# Shaping a minibinder for a Leptospira DUF4325 domain

The surface this binder covers has two parts: a helical face, where small and hydrophobic side chains lie among acidic ones, and a neighbouring strand edge that runs into polar loops. It belongs to a DUF4325 domain-containing protein from Leptospira. Every structure and binding effect described here comes from computation, not experiment.

Target sequence: MTFKIFDHIGKSGLDSDKAVRFINEVVVPNSITSEEKIVLDFFGIHNVNSSFVNALFLNLFVKFGSEIVSNRLKVINCRSNIADIVEAGIDYSFERSKELIAT

Starting binder: FIRRLLRRAQRAVRRVAEAIRRTGTTATTATTRVERARQRLARAIERGDEDDIVDKAFDLMEEAELAVIALLGDDDDEPYDEFDFIDIINQ

Predicted structure:
Amino acid sequence: MTFKIFDHIGKSGLDSDKAVRFINEVVVPNSITSEEKIVLDFFGIHNVNSSFVNALFLNLFVKFGSEIVSNRLKVINCRSNIADIVEAGIDYSFERSKELIAT
Amino acid sequence: FIRRLLRRAQRAVRRVAEAIRRTGTTATTATTRVERARQRLARAIERGDEDDIVDKAFDLMEEAELAVIALLGDDDDEPYDEFDFIDIINQ
Repeated sequence: MTFKIFDHIGKSGLDSDKAVRFINEVVVPNSITSEEKIVLDFFGIHNVNSSFVNALFLNLFVKFGSEIVSNRLKVINCRSNIADIVEAGIDYSFERSKELIAT
Repeated sequence: FIRRLLRRAQRAVRRVAEAIRRTGTTATTATTRVERARQRLARAIERGDEDDIVDKAFDLMEEAELAVIALLGDDDDEPYDEFDFIDIINQ
């Protein structure tokens, strides 16, 4: 299922609370019982900060678990100027989610 | 993970350098902020403080993002990327 981030967040991903709400209120209810890809569509997102990105992806890993995210997460339409932060946020959230499970 | 993070930060800085070259733009507030963030990351690396390295690397990528927007404009023609989780961890 494809989730258009712009429809919920607008052009600037700067607020970590909005990221958490997007995952918990939009993505989880529509994806938790599905086996489909979780497609996050970044079309229209012009800039992000680390707080938003890390909150978005850490919460995704926590709600679904690393196996589901590893197999089902896809990012589309991510502008190349924000791609490095988005990729780093996914990688970092994976590492942090492992620490939460290990303890 | 730290090595992958630093490679991503380096790529972000290269995007700023390319934007400067294409526009012929001299130093701006945004590019000054990128250089300060690079120096802070370099100091964190020298000290070997892994938590600080992570923090400063994300700061650098944020400043680089803003610098590219300032140099090339917010209605840019930059290509879109697509990626899966496996693409990220195999870098």

The binder lays its first and third helices across the helical face, runs a long loop along the strand and ends in a short helix. Mutations always refer to the binder. Each mutant is built from the working design, the best so far, and compared with it.

## The helical face

Against the starting design, R15P/F58M/D84M/Q91L likely loses on binding. Binder R15 hydrogen-bonds to target S80 and forms a salt bridge with target D84. Proline does neither and fits helices poorly. M58 loses the phenylalanine's contacts with target N54 and G89, while L91 gives up a hydrogen bond to target E87. M84 settles against target K74, but the individual effects cannot be separated.

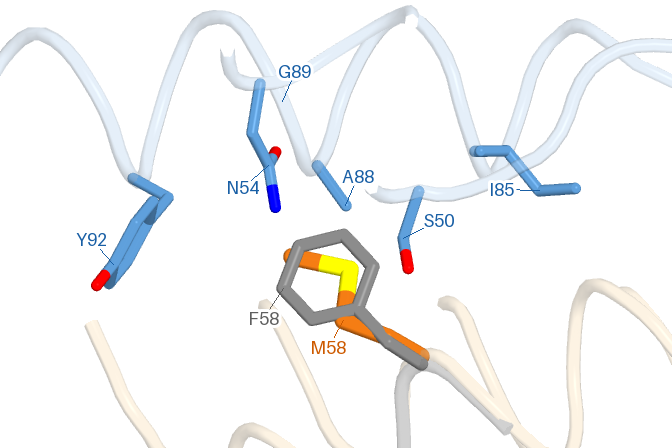
F58M beside target S50, N54, A88, G89 and Y92, with the old side chain gray, the new one orange and target residues blue. The close-ups each come from a single predicted structure, whose polar contacts are dashed; the text counts only contacts that most of the models share.

The predicted consequence of F1L/R11L/R15K/E82P is weakened binding. L1 still meets target D91, Y92 and E95, and K15 keeps the arginine's polar bonds. However, L11 gives up salt bridges to target D84 and E87, and P82 leaves target K74 and I76. Lost charge pairing may contribute.

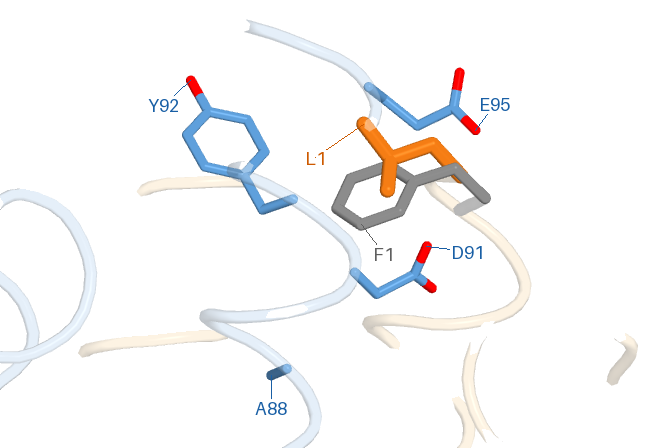
F1L beside target D91, Y92 and E95.

Once L5W/R11H/E65F is in place, the binder is expected to hold the target more loosely. W5 reaches target A88 and Y92, but binder F1 loses touch with that tyrosine. H11 offers a hydrogen bond to target D84 where arginine had salt bridges, and the ring of F65 cannot reproduce glutamate's hydrogen bond to the backbone of target V48.

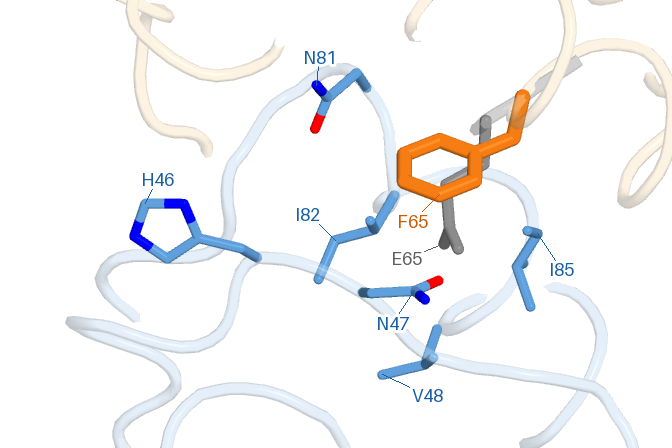
E65F among target N47, V48, N81, I82 and I85.

## The long loop and its neighbours

If we introduce E78L/D81V/E82H, the modelled result is tighter binding. L78 trades a hydrogen bond to target S80 for contact with target N81. V81 keeps a backbone bond to target C78 and nestles against target S80 and A83. H82 drops the salt bridge to target K74 but hydrogen-bonds to the backbone of target N77. Close fit may matter more than negative charge along this stretch. All three mutations enter the working design.

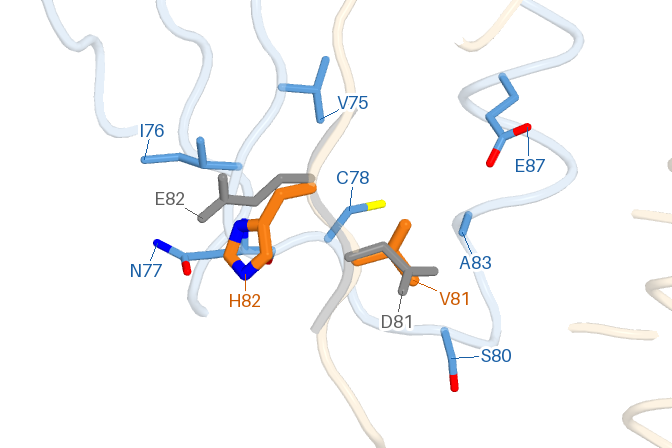
D81V and E82H along target I76, N77, C78, S80 and A83.

Taken alone, F83N may well bind less tightly than the working design, by the prediction. Asparagine preserves the backbone bond to target V75 and adds a hydrogen bond to target E87, but it loses the ring's packing against target V75, E87 and I90. A polar bond seems poor compensation for uncovering a largely hydrophobic patch.

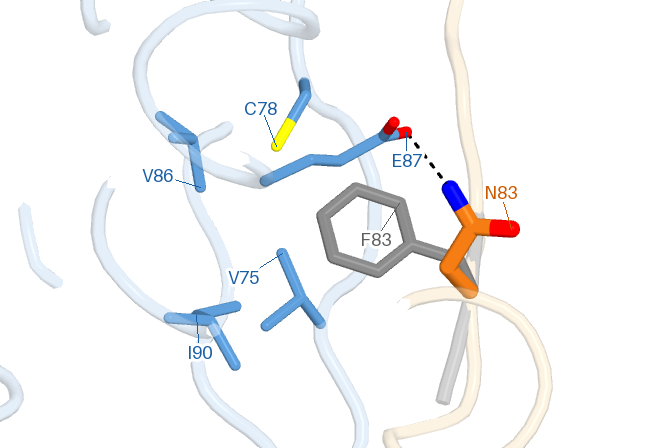
F83N beside target V75, E87 and I90.

With E62N/E65W/Y80L/V81M, computed binding comes out far weaker than for the working design. L80 keeps the tyrosine's neighbours and M81 adds contacts, so the visible losses lie mostly in the third helix. N62 no longer hydrogen-bonds to target S50, and W65 forfeits bonds to target V48 and N81. As with phenylalanine, a large ring at binder position 65 may suit this polar spot poorly.

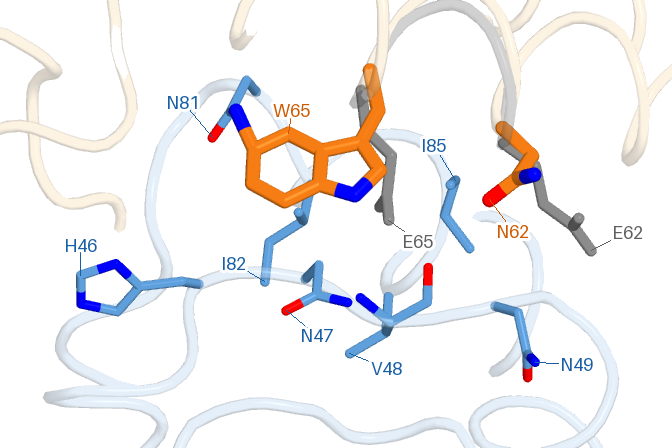
E65W and E62N near target N47, V48, N49, N81 and I82.

Against the working design, L5V/R15Y/Y80L/I88R likely loses heavily on predicted binding. V5 falls short of the target, and Y15 retains contact with target S80 but none of the arginine's polar bonds. R88 gains a salt bridge to target E87 while abandoning target I90 and D91. L80 still touches target F43, N77 and R79, though with a smaller side chain.

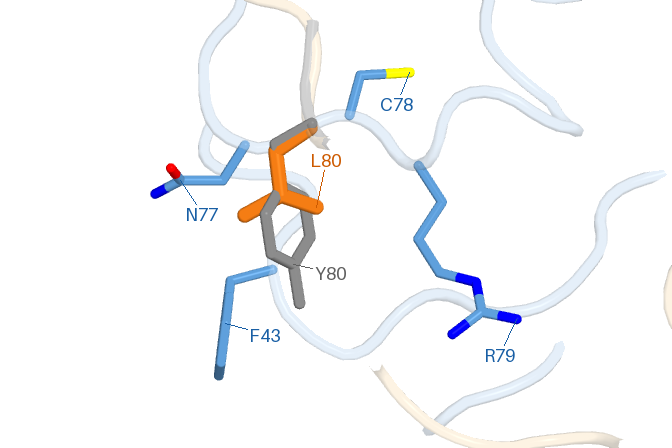
Y80L beside target F43, N77 and R79.

## The third helix and its surroundings

The computed consequence of F58E is greatly weakened binding. Binder F58 spans a largely nonpolar patch formed by target S50, N54, I85, A88, G89 and Y92. Glutamate only touches target S50 and hydrogen-bonds to target N54, and binder V54 also loses target Y92. Since this mutation stands alone, it is good evidence that the site favors a broad hydrophobic surface over a charge.

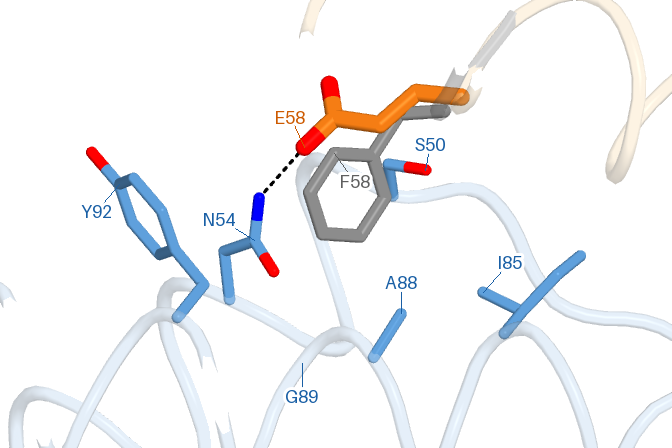
F58E among target S50, N54, I85, A88, G89 and Y92.

Once L5F/R8M/L66G/F83I is in place, the predicted grip on the target loosens. F5 gains contact with target A88, but M8 cannot make the arginine's salt bridges to target E87 and D91. G66 loses target N47 and may destabilize its helix. I83 stays hydrophobic, yet touches target V86 in place of I90. Any of these changes could contribute.

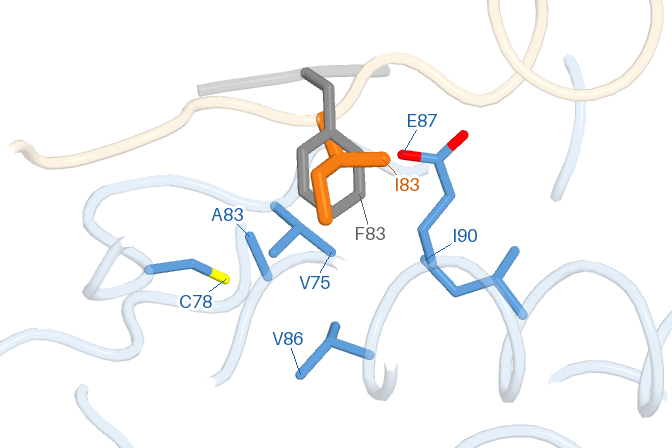
F83I among target V75, V86, E87 and I90.

If we introduce E62R/D74Q/H82L, we can expect much looser binding. R62 swaps hydrogen bonds with target S50 for bonds to target N47 and V48. Neutral Q74 stays by target H46 but loses the salt bridge to target K11, and L82 cannot make the histidine's bond to target N77. Binder E65 also loses its backbone bond to target N81, so the disturbance seems widely spread.

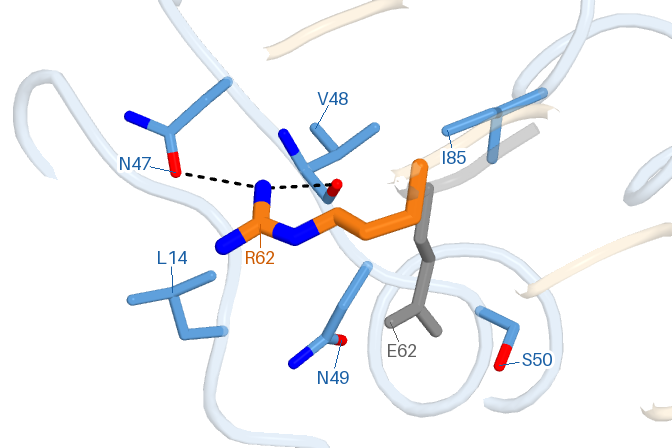
E62R beside target N47, V48, N49 and S50.

On its own, E65Q may well bind more tightly than the working design, according to the model. Glutamine keeps the hydrogen bonds to target V48 and N81, and its packing shifts from target V48 to N81. The contacts change little, but chemistry suggests a reason: an amide can donate a hydrogen bond to a backbone carbonyl and costs less to bury than a carboxylate. Q65 joins the working design.

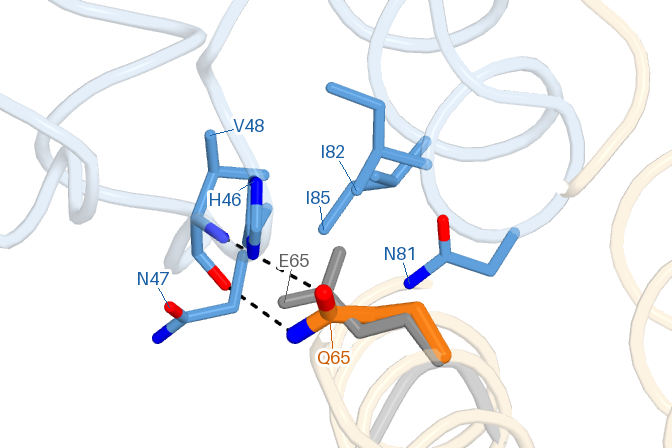
E65Q among target N47, V48, N81 and I82.

## Around target S80 and the nearby loops

With F1Q/A12L/P79D/F83Y, predicted binding comes out weaker than for the working design. Q1 leaves target D91 and Y92, while L12 adds contact with target N81. D79 keeps the backbone bond to target S80 but not the proline's packing. Y83 hydrogen-bonds to target A83 and E87, yet loses target I90, as asparagine and isoleucine did at this position.

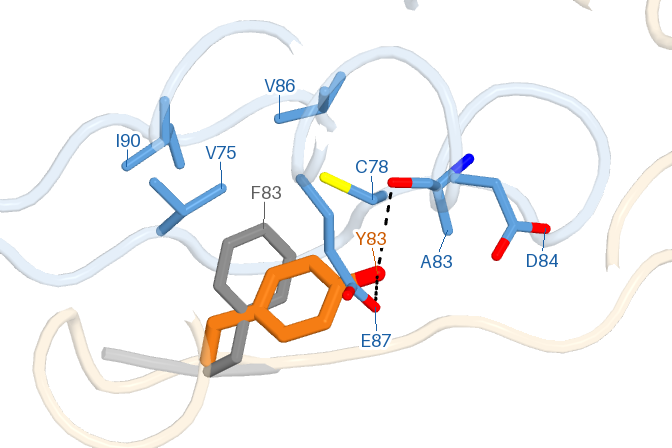
F83Y among target V75, A83, E87 and I90.

Compared with the working design, A12Q/L78M/I88M is predicted to lose by a wide margin. Both methionines keep their predecessors' partners, and Q12 adds a hydrogen bond to the backbone of target N81. Binder R15 loses its bond to target S80, as it did alongside L12, which hints at crowding. The contacts do not explain so large a drop.

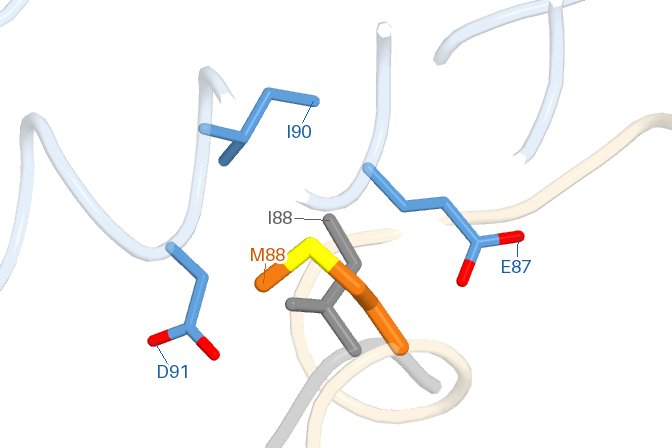
I88M beside target E87, I90 and D91.

The expected consequence of F1A/R15A/L78N/P79Q is weakened binding. A1 only grazes target E95, A15 loses target S80 and D84, and N78 leaves target R79 and N81. Q79 holds the backbone bond to target S80 without the proline's packing. Binder Q65 also slips away from target N81 and I82, so the mutant probably just covers less of the surface.

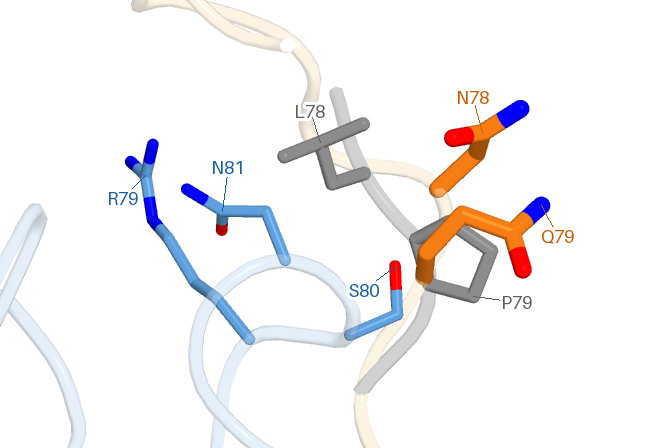
P79Q and L78N beside target R79, S80 and N81.

Once E62Y is in place, the binder is modelled to hold the target about as well as before. Tyrosine gives up the hydrogen bond to the backbone of target S50 and rests against target V48 and N49. That bond therefore seems replaceable, which cautions against blaming earlier losses on binder position 62 alone. The working design keeps glutamate.

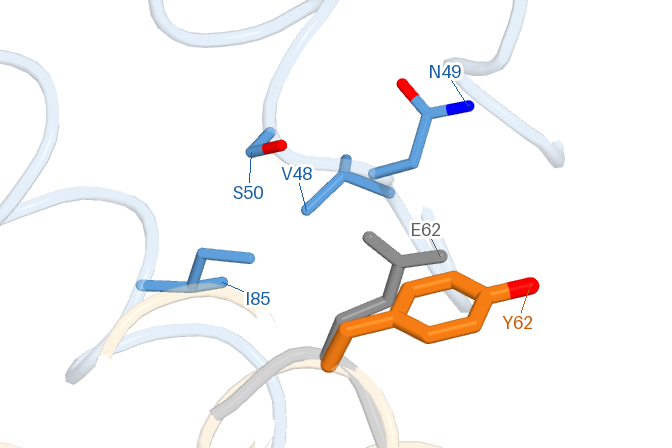
E62Y beside target V48, N49 and S50.

## The binder's ends and loop backbone

If we introduce F1M/L5M/I86D/I88V, the prediction is tighter binding. M1 keeps target D91, Y92 and E95, while M5 reaches target A88, D91 and Y92, where leucine only brushed A88. V88 retains the isoleucine's partners, and binder position 86 stays clear of the target. Flexible methionines may fill this corner well, though no mutant isolates them. All four mutations are carried forward.

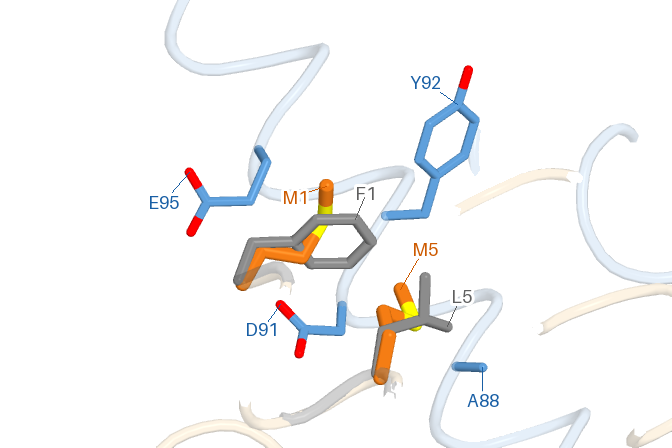
F1M and L5M beside target A88, D91, Y92 and E95.

By itself, V81P may well bind far less tightly than the working design, as computed. Valine's backbone hydrogen-bonds to target C78 while its side chain meets target S80 and A83. Proline touches target C78 and R79 but loses those interactions. Its missing amide hydrogen and rigid ring probably disrupt the pairing of the two chains, and nearby binder D76 and L78 also let go of target R79.

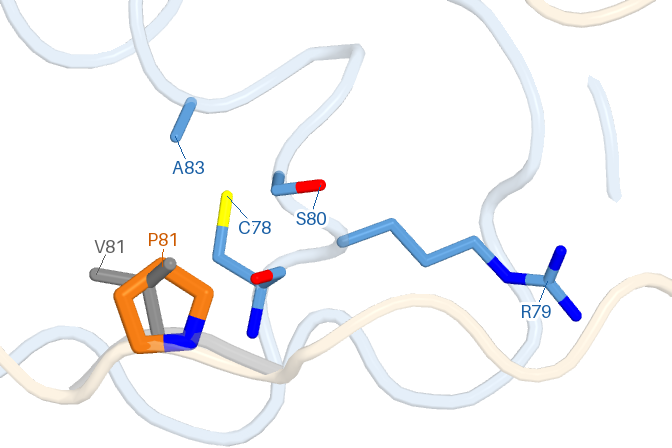
V81P beside target C78, R79, S80 and A83.

With E62H/L78W/V81F/V88R, modelled binding comes out far weaker than for the working design. H62 shifts its hydrogen bond from target S50 to V48, while W78 and F81 keep the existing partners. R88 pairs with target D91 but leaves target E87 and I90. Arginine here again uncovers a hydrophobic spot, though the contacts only partly explain the drop.

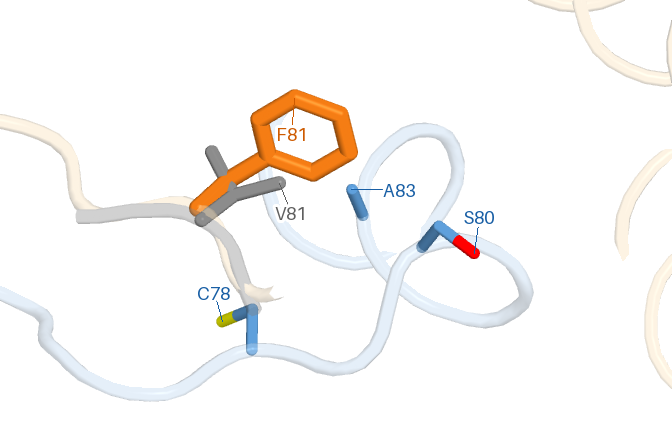
V81F beside target C78, S80 and A83.

## What this surface wants

The best design overall carries F1M/L5M/E65Q/E78L/D81V/E82H/I86D/I88V. It is predicted to bind far better than the start, with a confidently modelled interface.

Final binder: MIRRMLRRAQRAVRRVAEAIRRTGTTATTATTRVERARQRLARAIERGDEDDIVDKAFDLMEEAQLAVIALLGDDDDLPYVHFDFDDVINQ

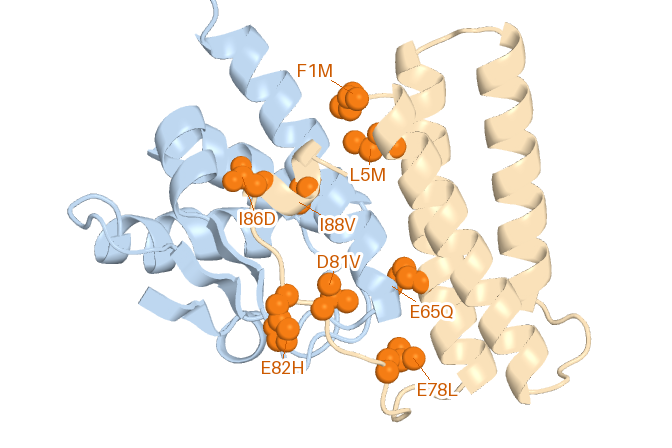
The whole final complex, with the target pale blue, the binder pale orange and side chains that differ from the start as orange spheres.

The predictions favor hydrophobic anchors: binder F58 over target A88, G89 and Y92, and binder F83 between target V75 and I90. At binder position 65, they favor a neutral amide that can bond to the target's backbone. The loop does best with binder position 81 free to hydrogen-bond to target C78. Single mutations support each of these choices, and suggest some freedom at binder position 62.

Evidence from combined mutations is less direct. It favors methionines at binder positions 1 and 5, a small branched hydrophobe at 88, and L78, V81 and H82 in the loop. It also favors keeping binder R8, R11 and R15 opposite target D84, E87 and D91, and binder D74 near target K11.

The changes to avoid, on these predictions, are polar replacements for the anchors and proline at binder position 81. Large rings at binder position 65 and arginine at 88 look unfavorable too, although they were only tried alongside other mutations.